# Designing a minibinder for an Hcp family type VI secretion system effector

Target, from Burkholderiaceae: MNDIFVKIDGIKGESRDSVHAGAIDALSWSWSLKHAPGTLCNSGGRNPRAAVGDMVFTHGIDRACPNIAAFCWRGQHIPEVKVICRKAGGIPHEFWLYTLSDTMITQCEQSGGGSTLIEQVSISFVRMKMEYVLQDSMGGKGGTITAVIDQSYERR

Starting binder: DDKEVKKKLKEMKELIKELKKAQKAGDKKGFRDTAFKILSVMMQLFIDFFAANGDVDSKYKKEFLKLAREVVEIQEKSPDFNNGVTFEFTDQ

The two are predicted to dock like this:
């Protein structure tokens, strides 16, 4: 079972994790990058780059919710958001990390059903750093592969 | 599962060839489009390695790292092809 922490500048969650205290305990995250090969580009065509989706996460209703809603309503600029995925077990390993820069909360959606109250949050960003941390045969770090997407490069 | 990883590594190799071809041709748009395709395949490989929870043969992880380094090297030789996607690799 993996642990997911979301850290949003200016917004506190309720995590009691010893390393990520005060983060948002997330239930899931998703992000998509779409390239539609050979499908339309109009002849007046703009286009060219893959559609870079927002980062989306879900969490249980907690103290972060009012601030998330306020930031979304105001269009608040948020300098940094981190999404941290940690492999649970004997020696915890943070194997996947997103760092989003120059962000804005574009949607918050609350829903309830049965015994659960959940909020889904969408976050747009100008730059994303994605880090995959390999684990060696002894459980230590085996290297990090990093990809950076910078959407400001091709805004025109 | 090893079969899917091997297929994606083969696709990544082909995309690296395409990246080199775009570089030689001075095709900045093709270079950028190919870099995004490489990112997509790398993300799928990250997910495969994670989902396998250590079951993927280590030779495929080593091949992936080799390919990732090739991409970084091509980008370092093409600094004027800034494309909105950059890759780095560190040995820690």
């Amino acid at each position: 079972m993996n642990d997911i922490f979301v850290k949003i500048d200016g917004i506190k969650g309720e995590s009691r994790d010893s390393v990520h205290a005060g983060a948002i305990d997330a239930l899931s995250w998703s992000w998509s990058l779409k390239h539609a090969p050979g499908t339309l580009c109009n002849s007046g065509g703009r286009n060219p780059r893959a559609a870079v989706g927002d980062m989306v996460f879900t969490h249980g209703i907690d103290r972060a919710c009012p601030n998330i809603a306020a930031f979304c309503w105001r269009g608040q600029h948020i300098p940094e958001v981190k999404v941290i995925c940690r492999k649970a077990g004997g020696i915890p390993h943070e194997f996947w990390l997103y760092t989003l820069s120059d962000t804005m909360i574009t949607q918050c959606e609350q829903s309830g059903g049965g015994s659960t109250l959940i909020e889904q949050v969408s976050i747009s960003f100008v730059r994303m750093k994605m880090e995959y941390v390999l684990q060696d045969s002894m459980g230590g770090k085996g290297g990090t592969i990093t990809a950076v997407i910078d959407q400001s490069y091709e805004r025109r | 599962d090893d079969k899917e990883v091997k297929k994606k590594l083969k696709e990544m190799k082909e995309l690296i060839k395409e990246l080199k071809k775009a570089q030689k041709a001075g095709d900045k748009k093709g270079f950028r489009d190919t870099a995004f395709k490489i990112l997509s395949v790398m993300m799928q490989l990250f997910i495969d390695f994670f989902a396998a929870n250590g079951d993927v043969d280590s030779k495929y992880k080593k091949e992936f790292l080799k390919l990732a380094r090739e991409v970084v090297e091509i980008q370092e030789k093409s600094p004027d092809f800034n494309n909105g996607v950059t890759f780095e690799f560190t040995d820690q």

Every structure and binding outcome here is predicted by modelling, and none is measured.

## Helix 2 and the target's hydrophobic face

Problem: Is the p.Asp33Glu, p.Met43Lys binder predicted to bind more strongly than the starting design, our reference?

Solution: No, it appears comparable, so the reference stays. Lys43 keeps methionine's contact with target Trp31, adds a hydrogen bond to its backbone, and trades Leu33 and Met130 for Trp96. Binder position 33 makes no lasting contact either way.

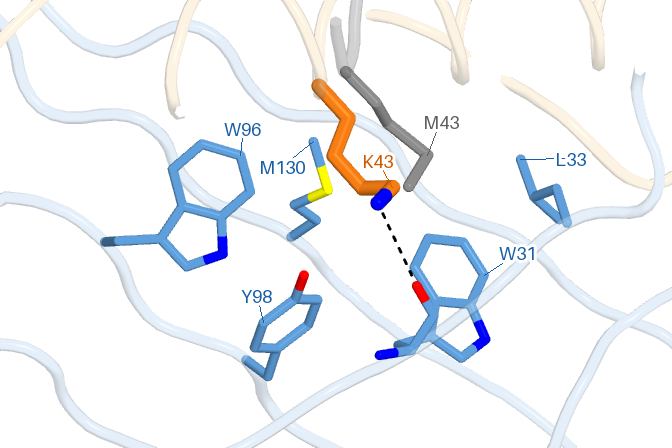
p.Met43Lys near target Trp31 and Trp96, with the old side chain gray, the new orange and target residues blue. Here and below, any dashes link polar atoms that lie close in one sampled model; the text counts only contacts that most of the models share.

Problem: Does p.Phe46Met reduce predicted binding?

Solution: No, binding holds, and the reference stays. Methionine, also hydrophobic, still meets target Trp96 and Tyr132, exchanging Ile145 for Met130.

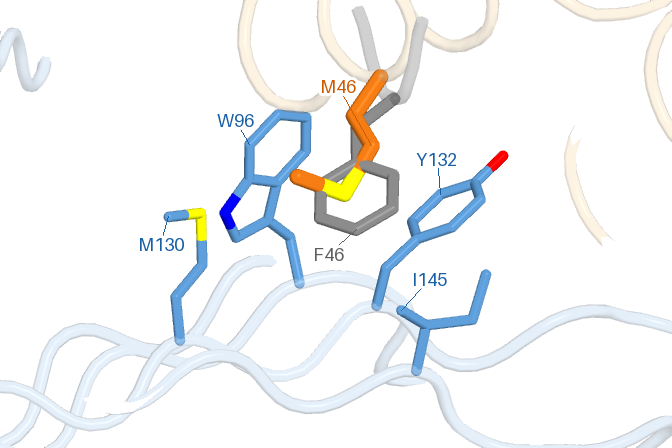
p.Phe46Met among target Trp96, Met130, Tyr132 and Ile145.

## The binder's strand and helix 3

Problem: If you tried p.Val85Trp with p.Thr90Asn, what would you anticipate for binding?

Solution: A predicted decline. In the reference strand, Val85 grazes target Val148 and Ile149, and Thr90 pairs backbones with target Thr144. The variant has no reliable pose, so contacts cannot explain the loss.

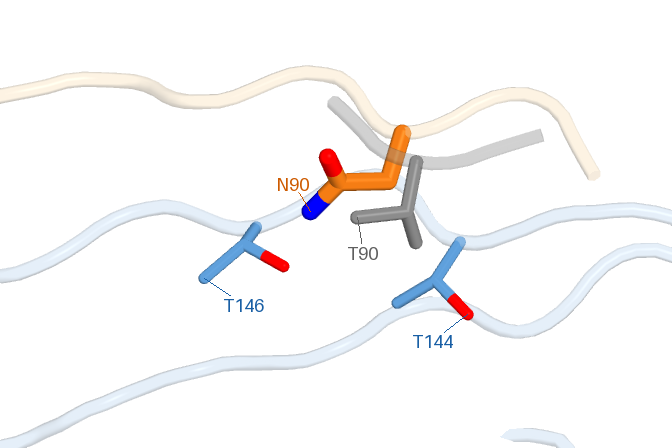
p.Thr90Asn near target Thr144 and Thr146.

Problem: Is the p.Leu39Val, p.Val85Trp, p.Thr86Phe variant predicted to bind more strongly?

Solution: No, it appears weaker, with its placement uncertain. Leu39 ordinarily rests against target Leu33, Met130 and Ile149, while Thr86 pairs with target Val148. Bulky Trp85 is common to both weaker variants, but is never tested alone.

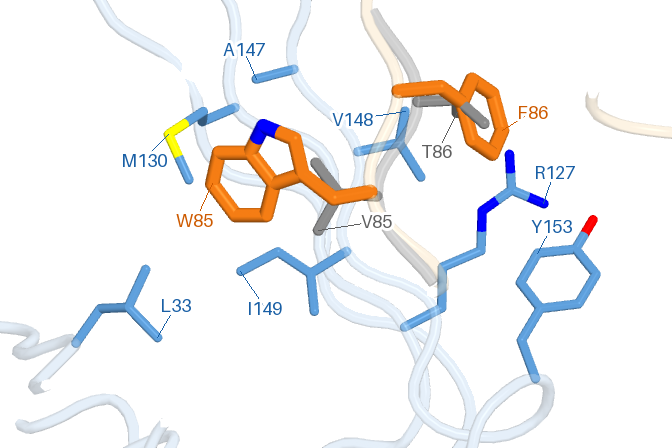
p.Thr86Phe and p.Val85Trp near target Val148 and Ile149.

Problem: Does p.Ser58Asp reduce predicted binding?

Solution: No, it increases it, and this becomes the reference. Ser58, in helix 3, has no stable partner, whereas aspartate just reaches target Ser137. Later models show hydrogen bonds there, suggesting that the carboxylate suits this polar loop. Binder Phe46 also gains target Leu134.

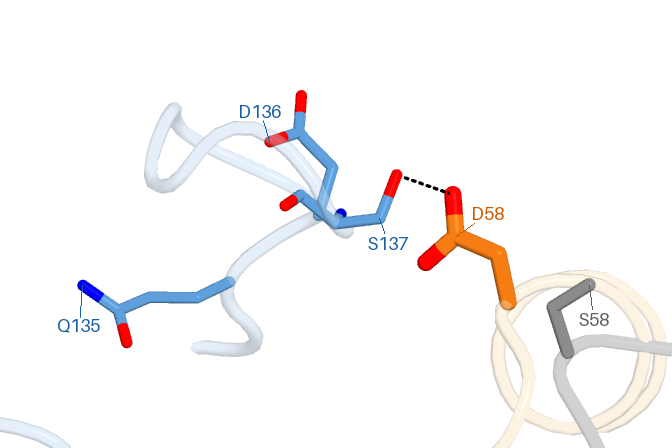
p.Ser58Asp beside target Gln135, Asp136 and Ser137.

Problem: What would you anticipate from p.Phe87Tyr, p.Phe89Asn and p.Gln92Met together?

Solution: A large predicted decline, with no dependable pose. The reference's Phe87 and Phe89 cover target Ala147 and Ile145, and Gln92 brushes Lys141. Adding polarity at hydrophobic contacts may be costly, though no mutation is isolated.

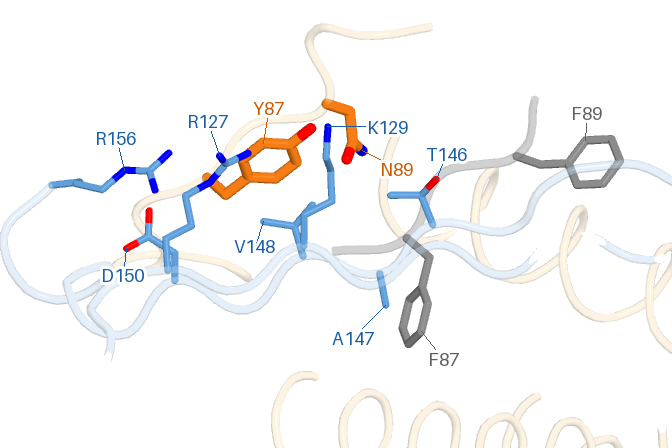
p.Phe87Tyr and p.Phe89Asn overlaid on the reference pose, near target Thr146, Ala147 and Val148.

Problem: Is the p.Val85Asp, p.Thr86Met, p.Thr90Gln variant predicted to bind more strongly?

Solution: No, it appears far weaker and cannot be placed confidently. Aspartate puts charge where valine meets target Ile149. All three mutations also remove beta-branched side chains, which favor strands, so pairing with target Val148 and Thr144 may suffer.

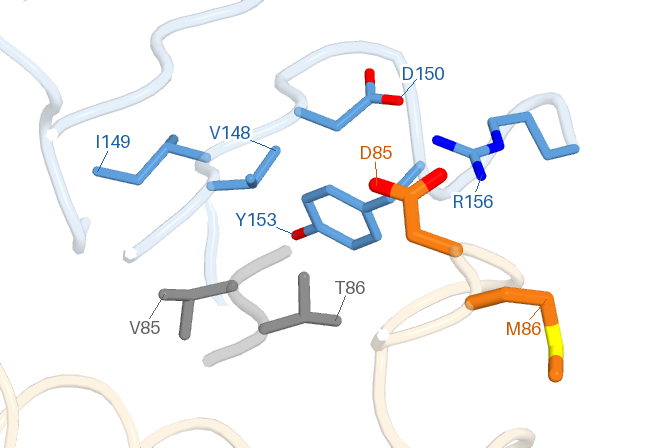
p.Thr86Met and p.Val85Asp overlaid on the reference pose, near target Val148, Ile149 and Asp150.

Problem: Does p.Phe89Val reduce predicted binding?

Solution: No, it increases it, giving a new reference. Phenylalanine lies against target Ile145; valine only skims it and Thr144, while binder Met42 now reaches Ile145. A smaller, strand-favoring residue may let the helix settle closer.

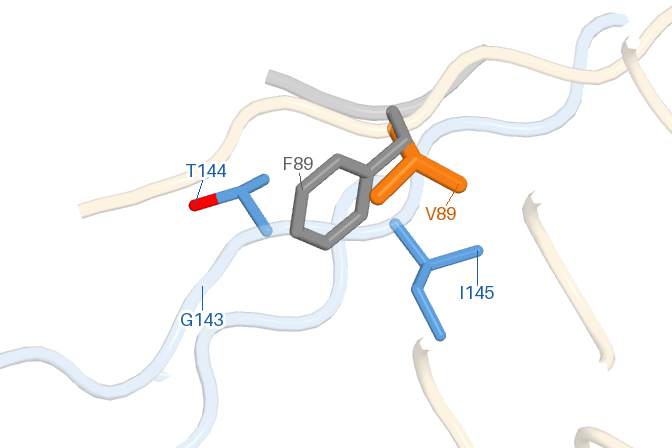
p.Phe89Val beside target Gly143, Thr144 and Ile145.

Problem: If you tried p.Asn83Arg with p.Phe87Pro, what would you anticipate?

Solution: A steep predicted decline, without a trustworthy pose. In the reference, loop residue Asn83 touches target Tyr153, and Phe87 covers Ala147. Proline lacks a backbone amide hydrogen and plausibly disrupts the strand, although arginine may contribute.

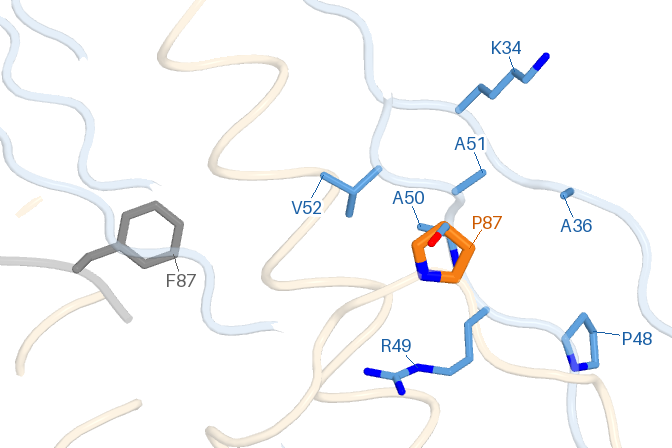
p.Phe87Pro overlaid on the reference pose, with target Arg49, Ala50 and Val52 drawn.

## The helical face and neighboring strand

Problem: Is the p.Phe46Ile, p.Asp58Leu variant predicted to bind more strongly?

Solution: No, it appears weaker. Ile46 retains target Trp96 and Tyr132 but loses Phe95, Val133 and Leu134. Leu58 cannot make aspartate's hydrogen bonds to target Ser137. Either loss could matter.

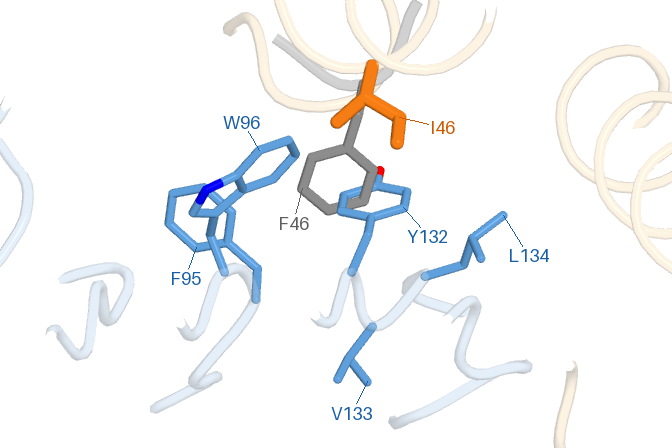
p.Phe46Ile among target Phe95, Trp96, Tyr132 and Leu134.

Problem: Does p.Val85Ile reduce predicted binding?

Solution: No, binding holds, and the reference stays. Both residues are hydrophobic and beta-branched, and both contact target Ile149.

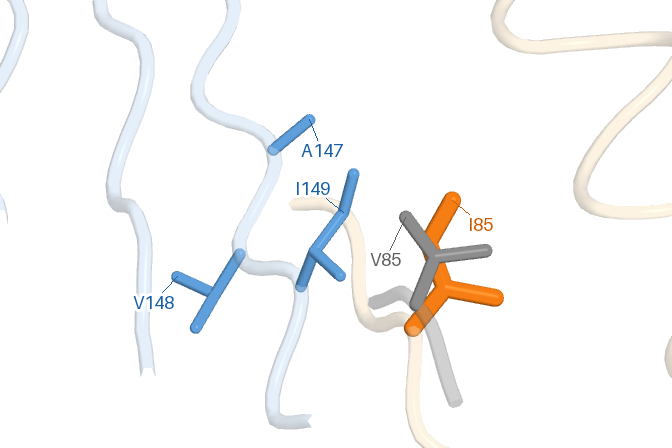
p.Val85Ile beside target Ala147, Val148 and Ile149.

Problem: What would you anticipate from p.Glu88Ser with p.Gln92His?

Solution: A predicted improvement, which becomes the reference. Ser88 preserves backbone pairing with target Thr146. In the binder's tail, His92 keeps target Lys141 and adds Gly143. That extra contact may help, but the mutations are not tested separately.

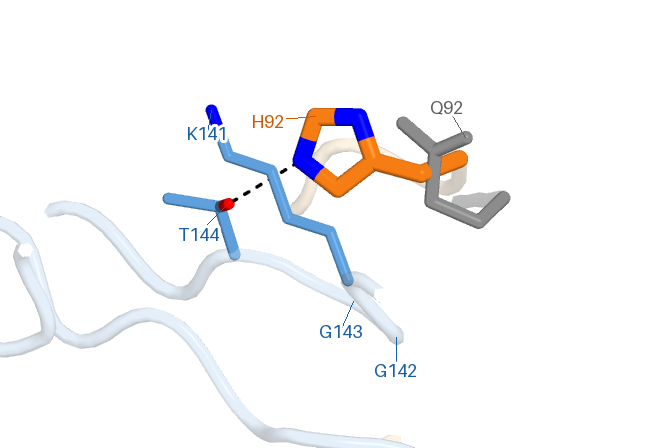
p.Gln92His beside target Lys141 and Gly143.

Problem: Is the p.Phe46Met, p.Asn83Thr, p.Thr86Leu variant predicted to bind more strongly?

Solution: No, it appears weaker. Met46 gives up target Phe95, Val133 and Leu134 for Met130 and Ile145, and Thr83 loses target Tyr153. Leu86 maintains the backbone pairing, so the other changes seem likelier causes.

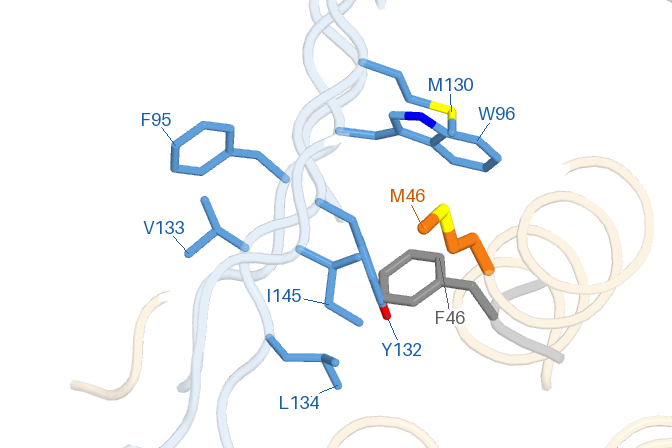
p.Phe46Met among target Phe95, Trp96, Met130 and Leu134.

Problem: Do p.Lys37Glu, p.Ile47Lys and p.Thr90Lys together reduce predicted binding?

Solution: No, they increase it, and all enter the reference. Lys47, like isoleucine, lies against target Trp96, plausibly through its hydrocarbon stem. Lys90 still pairs with target Thr144, and binder position 37 remains without a partner. These largely unchanged contacts leave the gain unexplained.

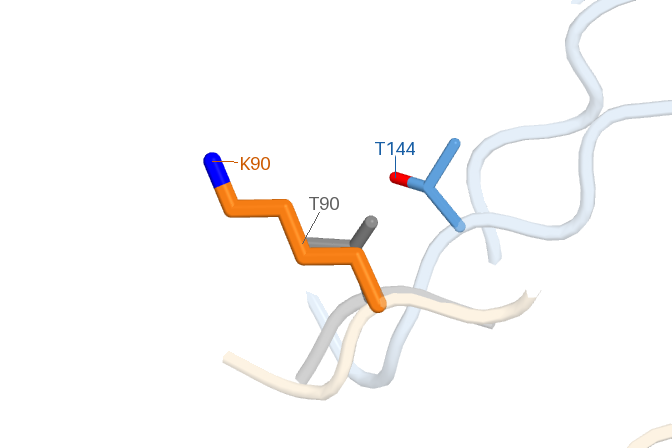
p.Thr90Lys beside target Thr144.

Problem: If you tried p.Phe46Met alone on this reference, what would you anticipate?

Solution: A predicted decline. Methionine again gains target Met130 but loses Phe95, Val133 and Leu134. Phe46 lacked those three contacts in the starting design, which may explain why the same mutation was neutral there.

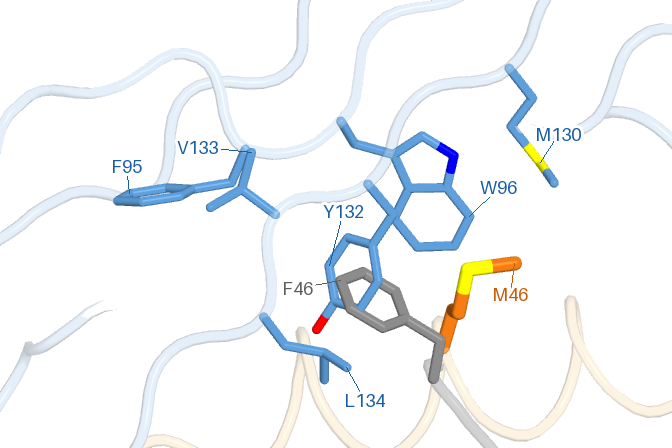
p.Phe46Met near target Phe95, Met130, Val133 and Leu134.

## The rim of the interface

Problem: Is the p.Phe49His variant predicted to bind more strongly?

Solution: No, it appears comparable and is not kept. Neither ring at this helix 2 position steadily touches the target, though binder Phe46 loses target Phe95 and Val133.

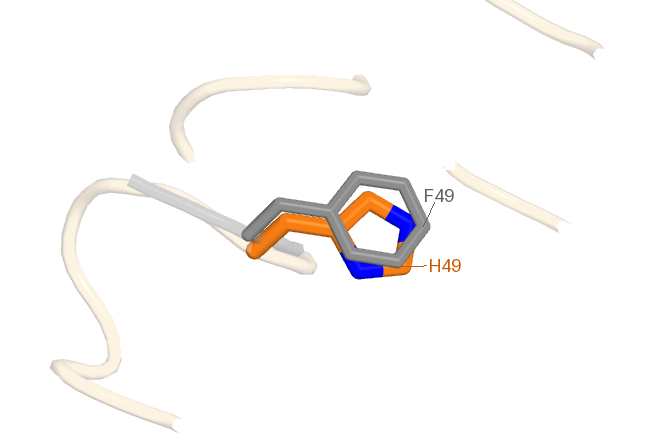
p.Phe49His, with no target residue close enough to draw.

Problem: Does p.Asp91Asn reduce predicted binding?

Solution: No, binding holds, and the reference stays. Aspartate in the tail only grazes target Gly143, so losing that touch and its charge seems to cost little.

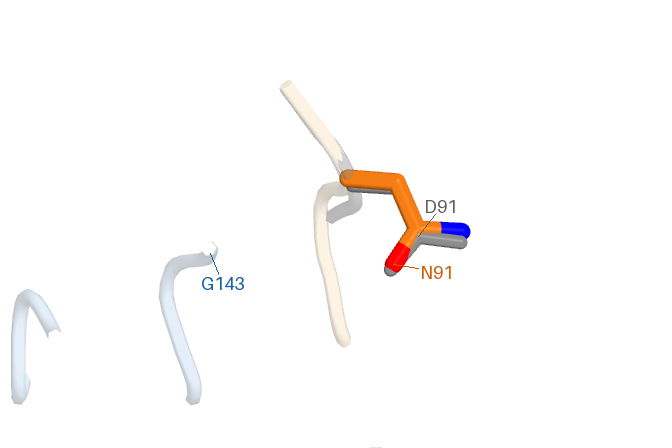
p.Asp91Asn near target Gly143.

Problem: What would you anticipate from p.Asn83Tyr?

Solution: Essentially no predicted change, so it is not kept. Tyrosine makes fuller contact with target Tyr153 than asparagine does, without evident benefit.

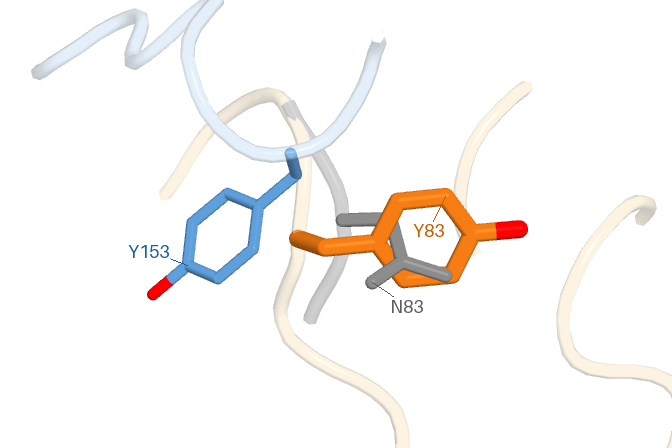
p.Asn83Tyr beside target Tyr153.

## What the target wants

The best design carries p.Lys37Glu, p.Ile47Lys, p.Ser58Asp, p.Glu88Ser, p.Phe89Val, p.Thr90Lys and p.Gln92His. It is predicted to bind far better than the start, with a confidently modelled interface.

Final binder: DDKEVKKKLKEMKELIKELKKAQKAGDKKGFRDTAFEILSVMMQLFKDFFAANGDVDDKYKKEFLKLAREVVEIQEKSPDFNNGVTFSVKDH

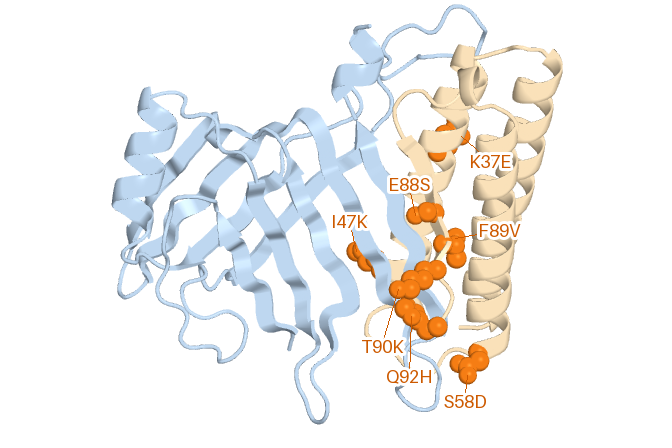
The final complex, with the target pale blue, the binder pale orange and changed side chains as orange spheres.

The predictions favor hydrophobic helices against the target's greasy face. Binder Phe36 and Leu39 cover target Leu33 and Ile149, while Phe64 and Leu65 cover Leu134 and Ile145. Binder position 46 prefers phenylalanine, spanning target Phe95, Trp96 and Tyr132 through Leu134. Beside this patch, aspartate at binder position 58 suits target Ser137.

They also favor an intact strand, with binder positions 84, 86, 88 and 90 pairing backbones with target Asp150, Val148, Thr146 and Thr144. Side chains at 88 and 90 can vary. Between the paired positions, the models favor valine or isoleucine at 85, phenylalanine at 87 and valine at 89. They argue against replacing Phe46 in the final design and, less certainly because the mutations come in groups, against tryptophan or charge at 85, proline at 87, and polar groups at 87 and 89.